User: I'm looking at the surface of SirA that an antibody Fv covers: a helical patch with loops and strands alongside. SirA is the sporulation inhibitor of replication protein from Bacillota.

Target: MMTMRIYYAFSMKEEIKKLYEDHPLNLYLILRNLYFMREADQEYAVYLYKQMINKLNKSKIDRDLFIQYHNTYTYSKNGEKHIINNLYKDEVSVLTVKNSYLLITTNQNNTSFFQILDQYASDFFICDFSNMDYFWLSSLKMLATSNAV

Starting design: VH: QVQLVQSGGEVKKPGASVKVSCKASGYTFTNYAISWVRQAPGQGLEWMGWINPNSGGTNYEQKFQGRVTMTTDTSTGTAYMELRSLTSDDTAVYYCARDMLYYDSSGGGGAFDVWGQGTTVTVSS VL: DIQLTQSPDSLAVSLGERATINCKSSQSLYWLLFEEYFLAWYQQKPGQPPKLLIYWGSDRQSGVPDRFSGSGSGTDFTLTISSLQAEDVAVYYCQQDYDEPVTFGGGTKVDIK

Co-folded model of the target and the binder:
Amino acid sequence: MMTMRIYYAFSMKEEIKKLYEDHPLNLYLILRNLYFMREADQEYAVYLYKQMINKLNKSKIDRDLFIQYHNTYTYSKNGEKHIINNLYKDEVSVLTVKNSYLLITTNQNNTSFFQILDQYASDFFICDFSNMDYFWLSSLKMLATSNAV
Amino acid sequence: QVQLVQSGGEVKKPGASVKVSCKASGYTFTNYAISWVRQAPGQGLEWMGWINPNSGGTNYEQKFQGRVTMTTDTSTGTAYMELRSLTSDDTAVYYCARDMLYYDSSGGGGAFDVWGQGTTVTVSS
Amino acid sequence: DIQLTQSPDSLAVSLGERATINCKSSQSLYWLLFEEYFLAWYQQKPGQPPKLLIYWGSDRQSGVPDRFSGSGSGTDFTLTISSLQAEDVAVYYCQQDYDEPVTFGGGTKVDIK
């Protein structure tokens, strides 16, 4: 069984990005607490969450991804799922566009989908809740230049 | 290879207690809640409760409140479920299971992606 | 408590034919922030623990054959086996983890006709 990661990619409102860009742990903990509020508190969690994030244009993103990649031999689409299956890189990654975030499941720490997300927002805050991993995508892209050597 | 390995089957008399262990390996034990689920012979699945190994927080199904205690030993990565005041209705296979997205005491992540092999508890006079 | 009602209780399907199992929830299983349905499907063979097939209503667990698919929304969910194989003879359960207590459907036994 391949080790899979689940990434949640959030487009944060600019004022939230400014407030937390030097405190990513604090932002991570806030999002985690909101996401795992259960029962009667879900409506309150949604209210607070919507004050922090930019809504995504799901239909536009889905269309743009398909138009850009439908002729790429590693890409396929199954319903709402955009799939990269690259046997050369041993990568299986699936992206689903939600109304408020991008959901990415992958067997890679640095999925191919990370390379294209800046087309859809100025930056994304990435969370893997199960592994307590979090980062601004812009920070990863800066490190990726040095690691690609 | 994420694994949950349970202790062996037990035969108990009515009124006794049983304590089942569930040893986790292949992942960070404190990052995932452990649920306990039982199955009586020829019957469906019945959730008993969960424990958060990080906080020690628990939530028990109402039917088992007062009779069940769930604990963990984080140094060994082991979860425990003790069921007291046994009756013949408690004869079942007892499973531990990991919640795929669960982190803290406030809730689960939607599904149990890893299950122990089961522990048969037989209660007979 | 959220009740899950599975139908049918049992079915017999010829090899290579489609099997369809339904699960109805007493309330919506849609989690607002995740934008997902917290409904899972399990396969259980005799003497074995349950095996996760489908999570979030329609997402296939790694290693599960493509013939297994989940669908549905709101309160009505379906597990479909598009071409039944001999190894698919089992009992199937739906399960919700939207709200506590966590509950399971009563199970559907699938046999070869």

What sits on that surface?

Model: The VL loop CDR-L1 lies against Y35, F36, V46 and Y49 and reaches the loop from K98 to Y101. Binder residues carry VH or VL here, unlabelled ones are SirA's, and numbering is sequential along each chain. Every structure and binding outcome here comes from a model, and none is measured. Each step is compared with the baseline, the best design so far.

User: Take VH D99→L, VH S106→F and VL F34→R. VH D99 has no steady contact, VH S106 grazes F36 and R38, and VL F34 packs against Y8, Y35 and F36. Could these edits tighten the hold?

Model: Yes, a tighter hold is predicted, and this becomes the baseline. VH F106 hydrogen-bonds to R38 through its backbone, while VH L99 makes no steady contact. VL R34 loses Y8 but keeps the other two rings and a backbone bond to Y101. No edit can be credited alone.

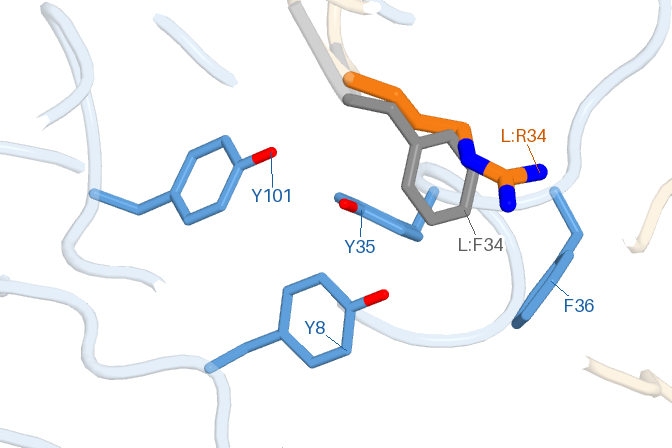
VL F34→R by Y8, Y35, F36 and Y101, with the old side chain gray, the new one orange and target residues blue. In every panel, a dashed line is a polar contact in that particular model; a bond that most other predictions lack is treated as absent in the text.

User: Determine whether binding rises after VH G108→T, VL Y30→F and VL L32→I. VH G108 brushes F36 and R38, VL Y30 brushes Q42, and the VL L32 backbone bonds to Q42.

Model: No, predicted binding falls, so the baseline stays. VL I32 rests on V46 without the Q42 bond, VL F30 loses contact, and VH T108 only skims R38. Hydrogen bonds from VH to S130 and R38 also go, which may explain the drop.

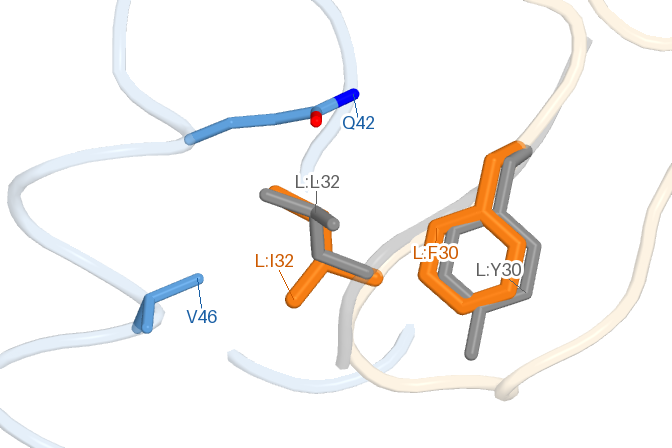
VL L32→I and VL Y30→F near Q42 and V46.

User: Does the binder do better with VL F38→L and VL D99→S? The first has no steady contact, and the second grazes R38.

Model: Yes, better in the prediction, and both edits carry forward. VL L38 stays off the target and VL S99 skims E39, while VH Y103 gains a hydrogen bond to R32. Removing an acid near E39 may ease repulsion.

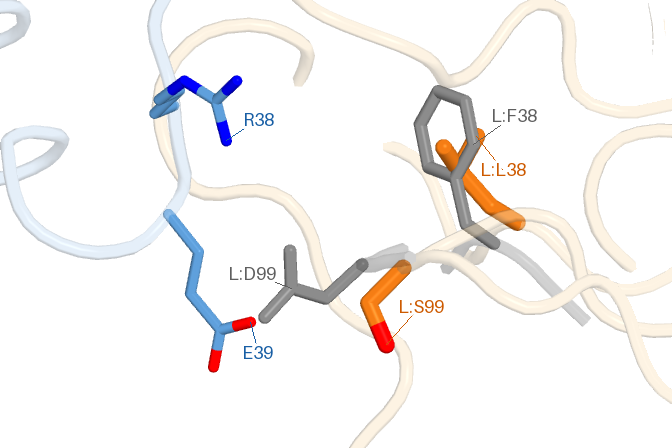
VL D99→S and VL F38→L, with R38 and E39.

User: VH Y103 bonds to R32 and packs on R32 and F36. VL R34 bonds to Y35 and Y101. Could VH Y103→I with VL R34→I tighten the hold?

Model: No, the predicted hold is far looser, with no reliable placement of the binder. Isoleucine's side chain cannot hydrogen-bond, which could matter at either position. The baseline stands.

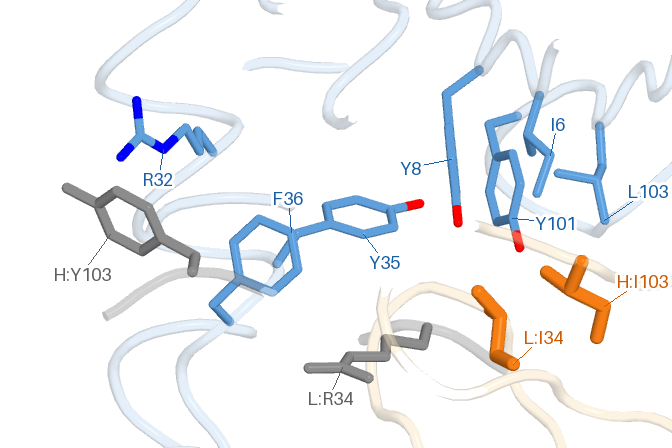
VL R34→I and VH Y103→I with R32, Y35, F36 and Y101.

User: Determine whether binding rises after VH Y103→H, VL W31→Y and VL E35→Y. Besides the VH Y103 contacts, VL W31 lies on M37 and Q42, and VL E35 bonds to K98, N99 and S100.

Model: No, computed binding falls steeply, and the model cannot settle on a complex. Tyrosine probably cannot reproduce glutamate's bonds to that loop, though all three edits disturb contacts. None is kept.

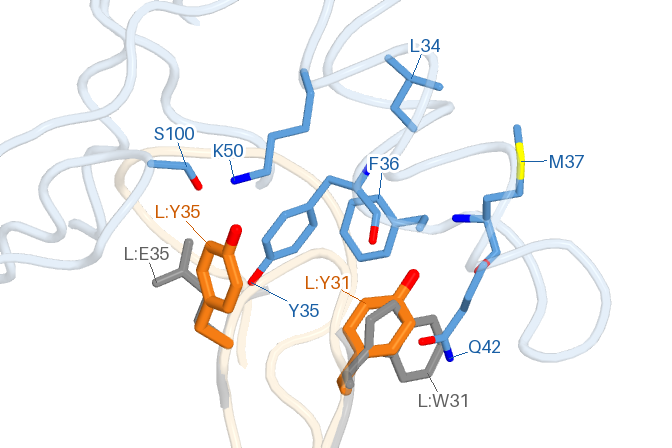
VL E35→Y and VL W31→Y laid onto the earlier pose, near M37, Q42 and S100.

User: Is binding better with VL S58→I and VL S62→K? These serines graze K81 and rest on M4, respectively.

Model: No, it is predicted to be much worse, with no dependable pose, so both serines stay. Larger side chains may crowd this edge, but such light contacts hardly explain the result.

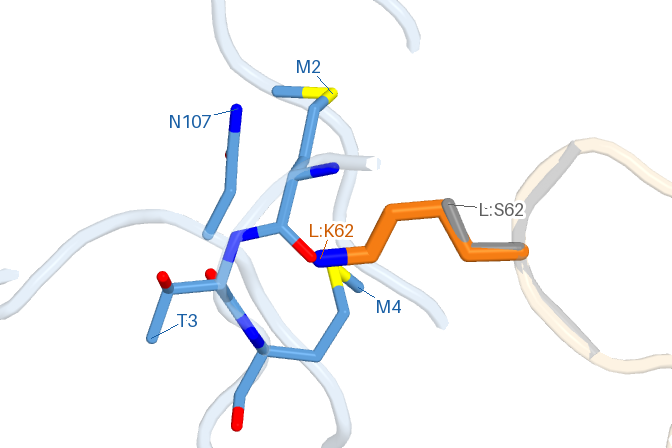
VL S62→K laid onto the earlier pose, near M2, T3, M4 and N107.

User: Could VH N31→V, VH F106→Y and VL E35→A tighten the hold? VH N31 bonds to the S130 backbone, VH F106 packs on F36, and VL E35 grips K98 to S100.

Model: No, the modelled hold is far looser and the placement uncertain. Valine and alanine both remove hydrogen-bonding groups, a plausible cause, so the tyrosine cannot be judged separately. The baseline is unchanged.

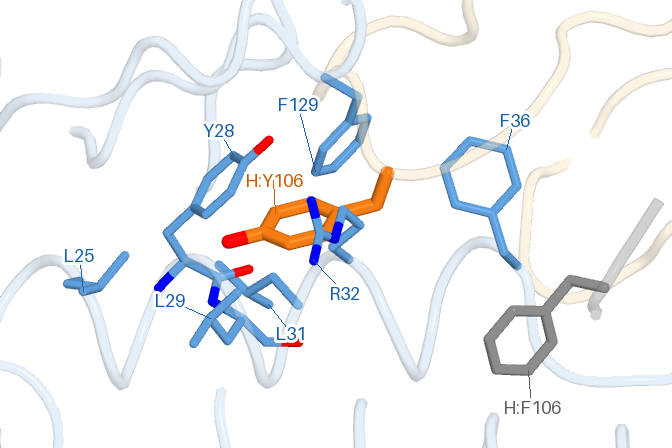
VH F106→Y laid onto the earlier pose, near Y28, R32, F36 and F129.

User: Determine whether binding rises after VH G107→W, VL E35→Q and VL E36→Y. The glycine brushes F36, VL E35 holds the same loop, and VL E36 forms a salt bridge with K98.

Model: No, it falls sharply in the prediction, and no trustworthy complex emerges. Losing both negative charges beside K98 may be costly, as may tryptophan's bulk. These edits are dropped.

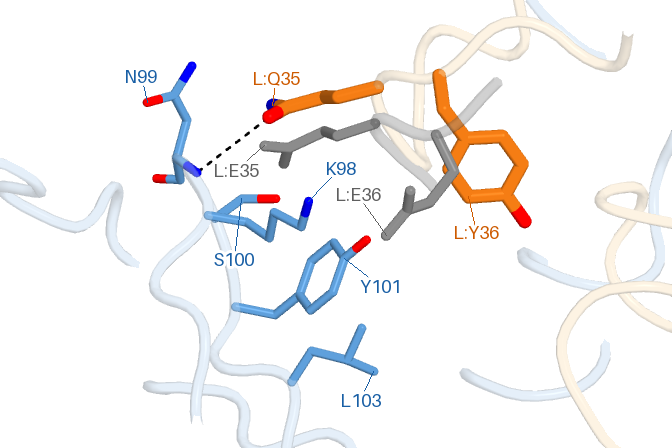
VL E35→Q and VL E36→Y beside K98, N99, S100 and Y101.

User: Is binding better with VL Y30→N and VL E36→Y? The old residues graze Q42 and pair with K98, respectively.

Model: No, much worse by prediction, so neither stays. The binder shifts: VL N30 hydrogen-bonds to E39, while VL Y36 only skims Y8, Y35 and Y101. The new bonds apparently cannot repay the loss of the K98 bridge and of VH Y103's contacts with R32 and F36.

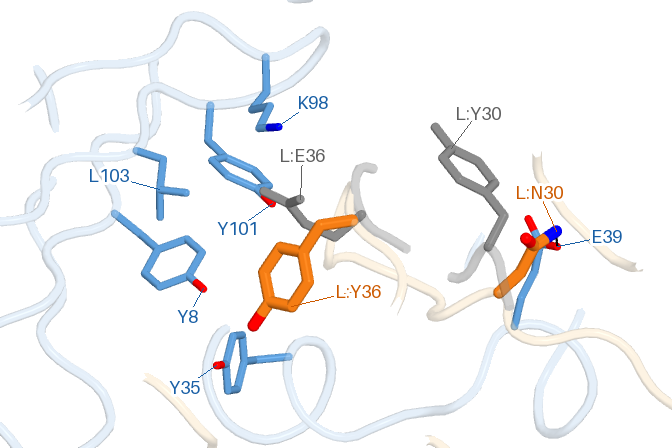
VL E36→Y and VL Y30→N with Y35, E39, K98 and Y101.

User: VH F106 sits on F36, and VL D59 forms a salt bridge with K81. Could VH F106→L with VL D59→Q tighten the hold?

Model: No, a far looser hold is predicted, without a convincing pose. Leucine gives up ring-to-ring packing and glutamine gives up the charge, and either could be responsible. The baseline remains.

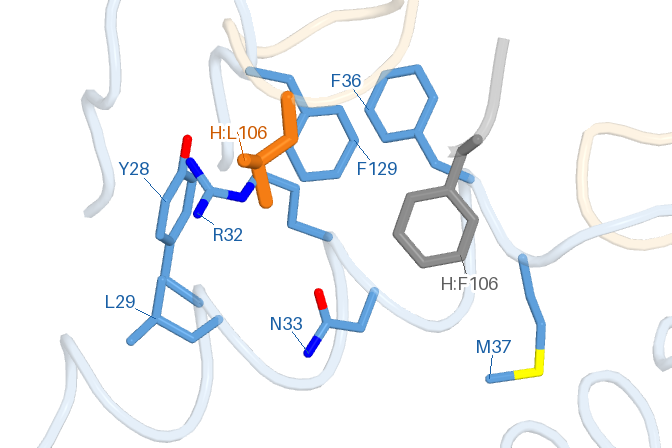
VH F106→L laid onto the earlier pose, near R32, N33, F36 and F129.

User: Determine whether binding rises after VH G57→N and VL L32→E. The glycine has no steady contact, and the leucine's backbone bonds to Q42.

Model: Yes, predicted binding rises greatly, making this the baseline. VL E32 packs on V46 and forms a salt bridge with K50, and VL D97 gains one with R38. Glutamate seems to suit this spot, with its carbons against valine and its charge reaching lysine. VH N57 stays off the target, so glutamate is the likelier cause, though it is not tested alone.

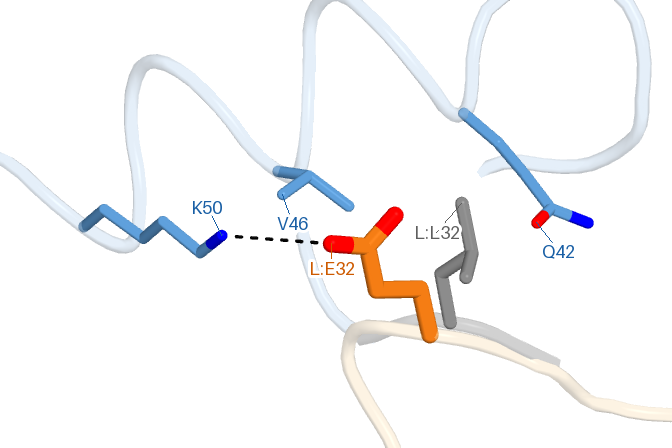
VL L32→E with Q42, V46 and K50.

User: Is binding better with VL S58→G, VL Y98→L and VL E100→N? VL S58 now bonds to K81, the VL Y98 backbone bonds to R38, and VL E100 brushes R38 and E39.

Model: No, it is computed to be far worse, and the edits are discarded. VL G58 bonds to K81 through its backbone, VL L98 keeps the R38 bond, and VL N100 still skims R38. The contacts leave this drop unexplained.

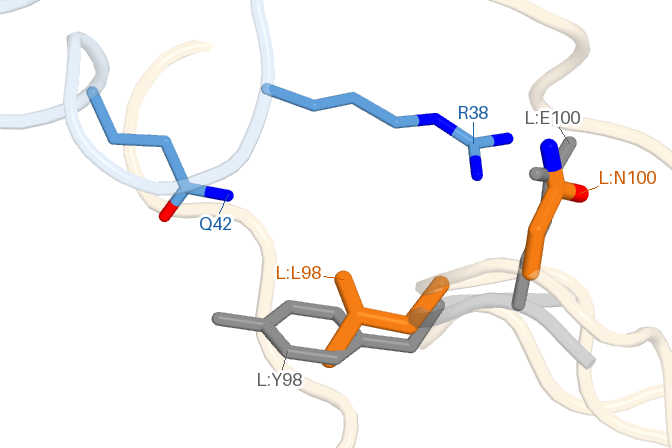
VL Y98→L and VL E100→N near R38 and Q42.

User: Could VH Y103→L and VL R34→G tighten the hold? The tyrosine now bonds to R32 and N33, and the arginine still engages Y35 and Y101.

Model: No, the predicted hold is much looser, so the baseline stays. VH L103 packs on F36 and F129 but loses both hydrogen bonds, and VL G34 keeps only the backbone bond to Y101. Packing alone seems a poor substitute for the lost polar contacts.

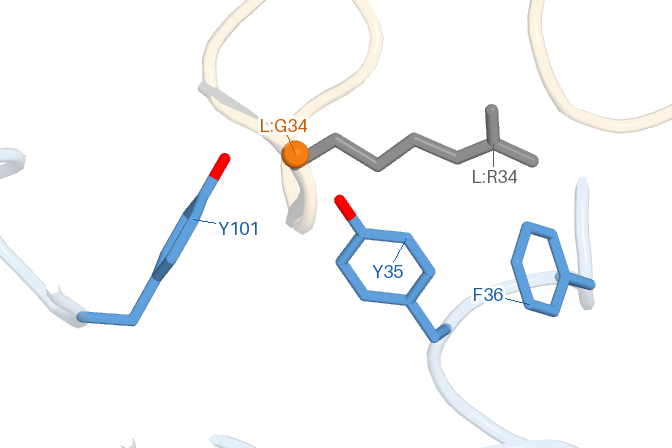
VL R34→G beside Y35, F36 and Y101.

User: Determine whether binding rises after VL W31→I and VL E32→M. The tryptophan spans F36, M37, R38 and Q42, and the glutamate meets V46 and K50.

Model: No, modelled binding falls a long way, and neither is kept. VL I31 merely grazes R38 and Q42. VL M32 keeps V46 but cannot pair with K50, and the bridge from VL D97 to R38 goes too. Lost ring area and lost charge probably both count.

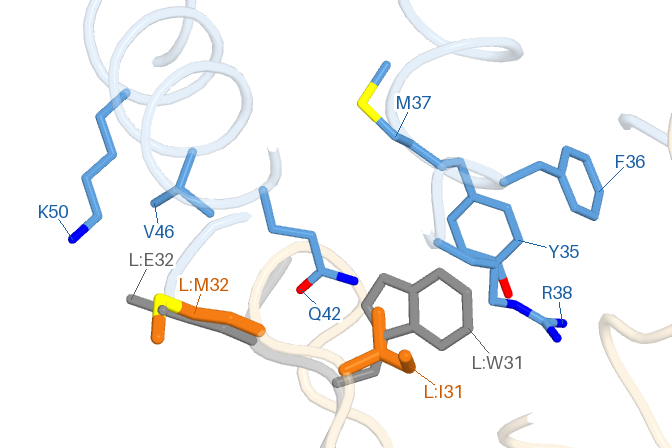
VL W31→I and VL E32→M with F36, R38, Q42, V46 and K50.

User: Is binding better with VL L33→H and VL D97→Y? The leucine nestles among L34, Y35, A45, V46 and Y49, and the aspartate pairs with R38.

Model: No, far worse in the model, leaving the baseline in place. VL H33 bonds to the L34 backbone but packs only on V46 and Y49, while VL Y97 loses contact. The VL E36 bridge to K98 also breaks. A polar ring may fit this greasy pocket poorly, though the lost bridges could matter as much.

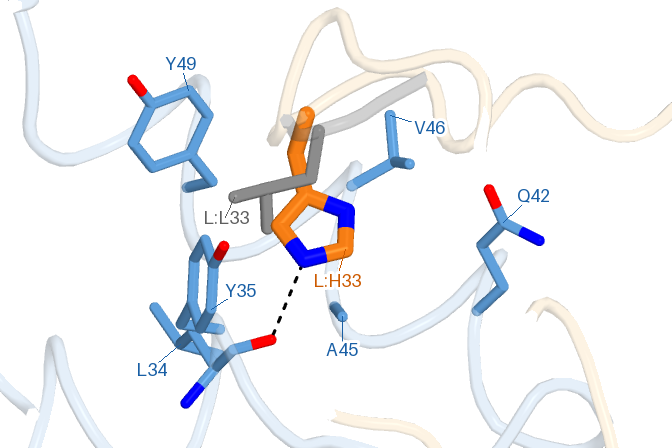
VL L33→H among L34, Y35, A45, V46 and Y49.

User: Could VH F106→W with VL R34→Y tighten the hold? The phenylalanine contacts F36 and R38, and the arginine contacts Y35 and Y101.

Model: No, a much looser hold is predicted, and the binder's position is unresolved. The bulkier rings may crowd the area around Y35 and F36. Both edits are set aside.

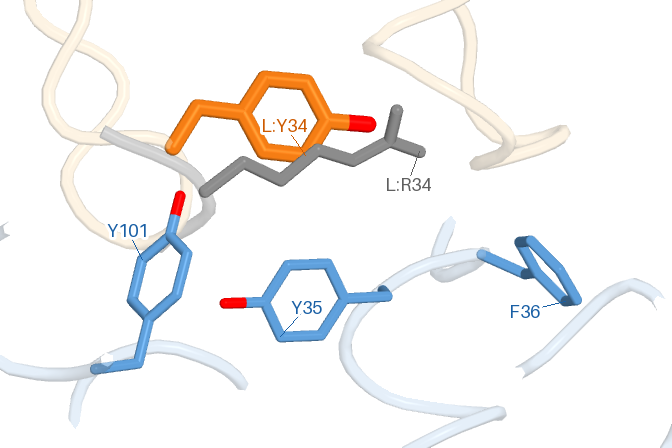
VL R34→Y near Y35, F36 and Y101.

User: Determine whether binding rises when VL R34→Y comes with VH L101→I instead. That leucine packs on Y35 and F36.

Model: No, predicted binding falls steeply, and the baseline stands. VL Y34 reproduces the arginine's contacts, but VH I101 loses Y35 and VH F106 comes off F36. Isoleucine's branching may spoil the packing, though tyrosine appears in both of these weaker designs.

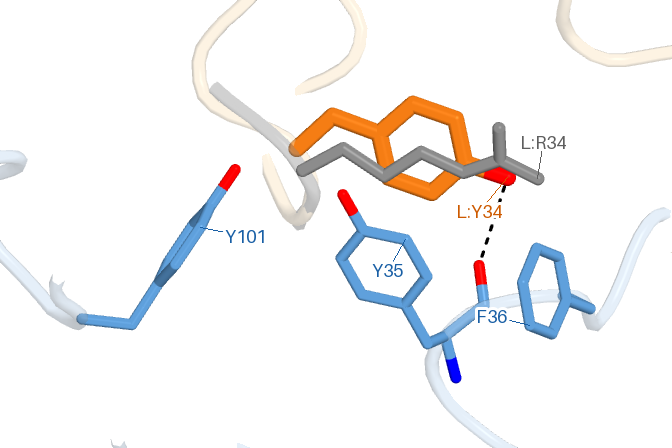
VL R34→Y with Y35, F36 and Y101.

User: Which design is best overall, and what does this target want?

Model: The best carries VH G57→N, VH D99→L and VH S106→F with VL L32→E, VL F34→R, VL F38→L and VL D99→S. It is predicted to bind far better than the start, with a confidently modelled interface.

Final design: VH: QVQLVQSGGEVKKPGASVKVSCKASGYTFTNYAISWVRQAPGQGLEWMGWINPNSGNTNYEQKFQGRVTMTTDTSTGTAYMELRSLTSDDTAVYYCARLMLYYDSFGGGGAFDVWGQGTTVTVSS VL: DIQLTQSPDSLAVSLGERATINCKSSQSLYWELREEYLLAWYQQKPGQPPKLLIYWGSDRQSGVPDRFSGSGSGTDFTLTISSLQAEDVAVYYCQQDYSEPVTFGGGTKVDIK

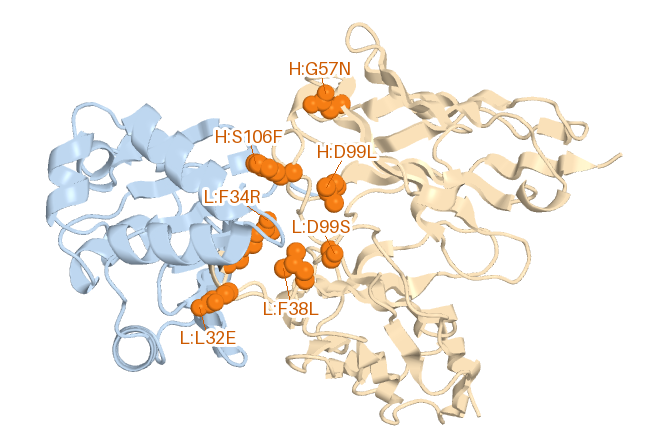
The final complex, with SirA pale blue, the binder pale orange and side chains that differ from the start as orange spheres.

The predictions favor a hydrophobic centre ringed by polar partners. VL L33 fills the pocket between Y35 and Y49, while VL W31, VH L101 and VH F106 cover F36. VH Y103 supplies both a ring and hydrogen bonds to R32 and N33, and VL R34 lies along Y35, bonding to its backbone.

Around that centre, they favor acids facing SirA's basic residues: VL E32 for K50, VL E36 for K98, VL D59 for K81 and VL D97 for R38. VL E35 bonds to the backbone of N99 and S100, and a neutral serine at VL 99 suits E39.

They disfavor neutralizing those acids, resizing the central rings or trading hydrogen-bonding side chains for purely greasy ones. Since the edits come in groups, these patterns are firmer than the verdict on any single residue.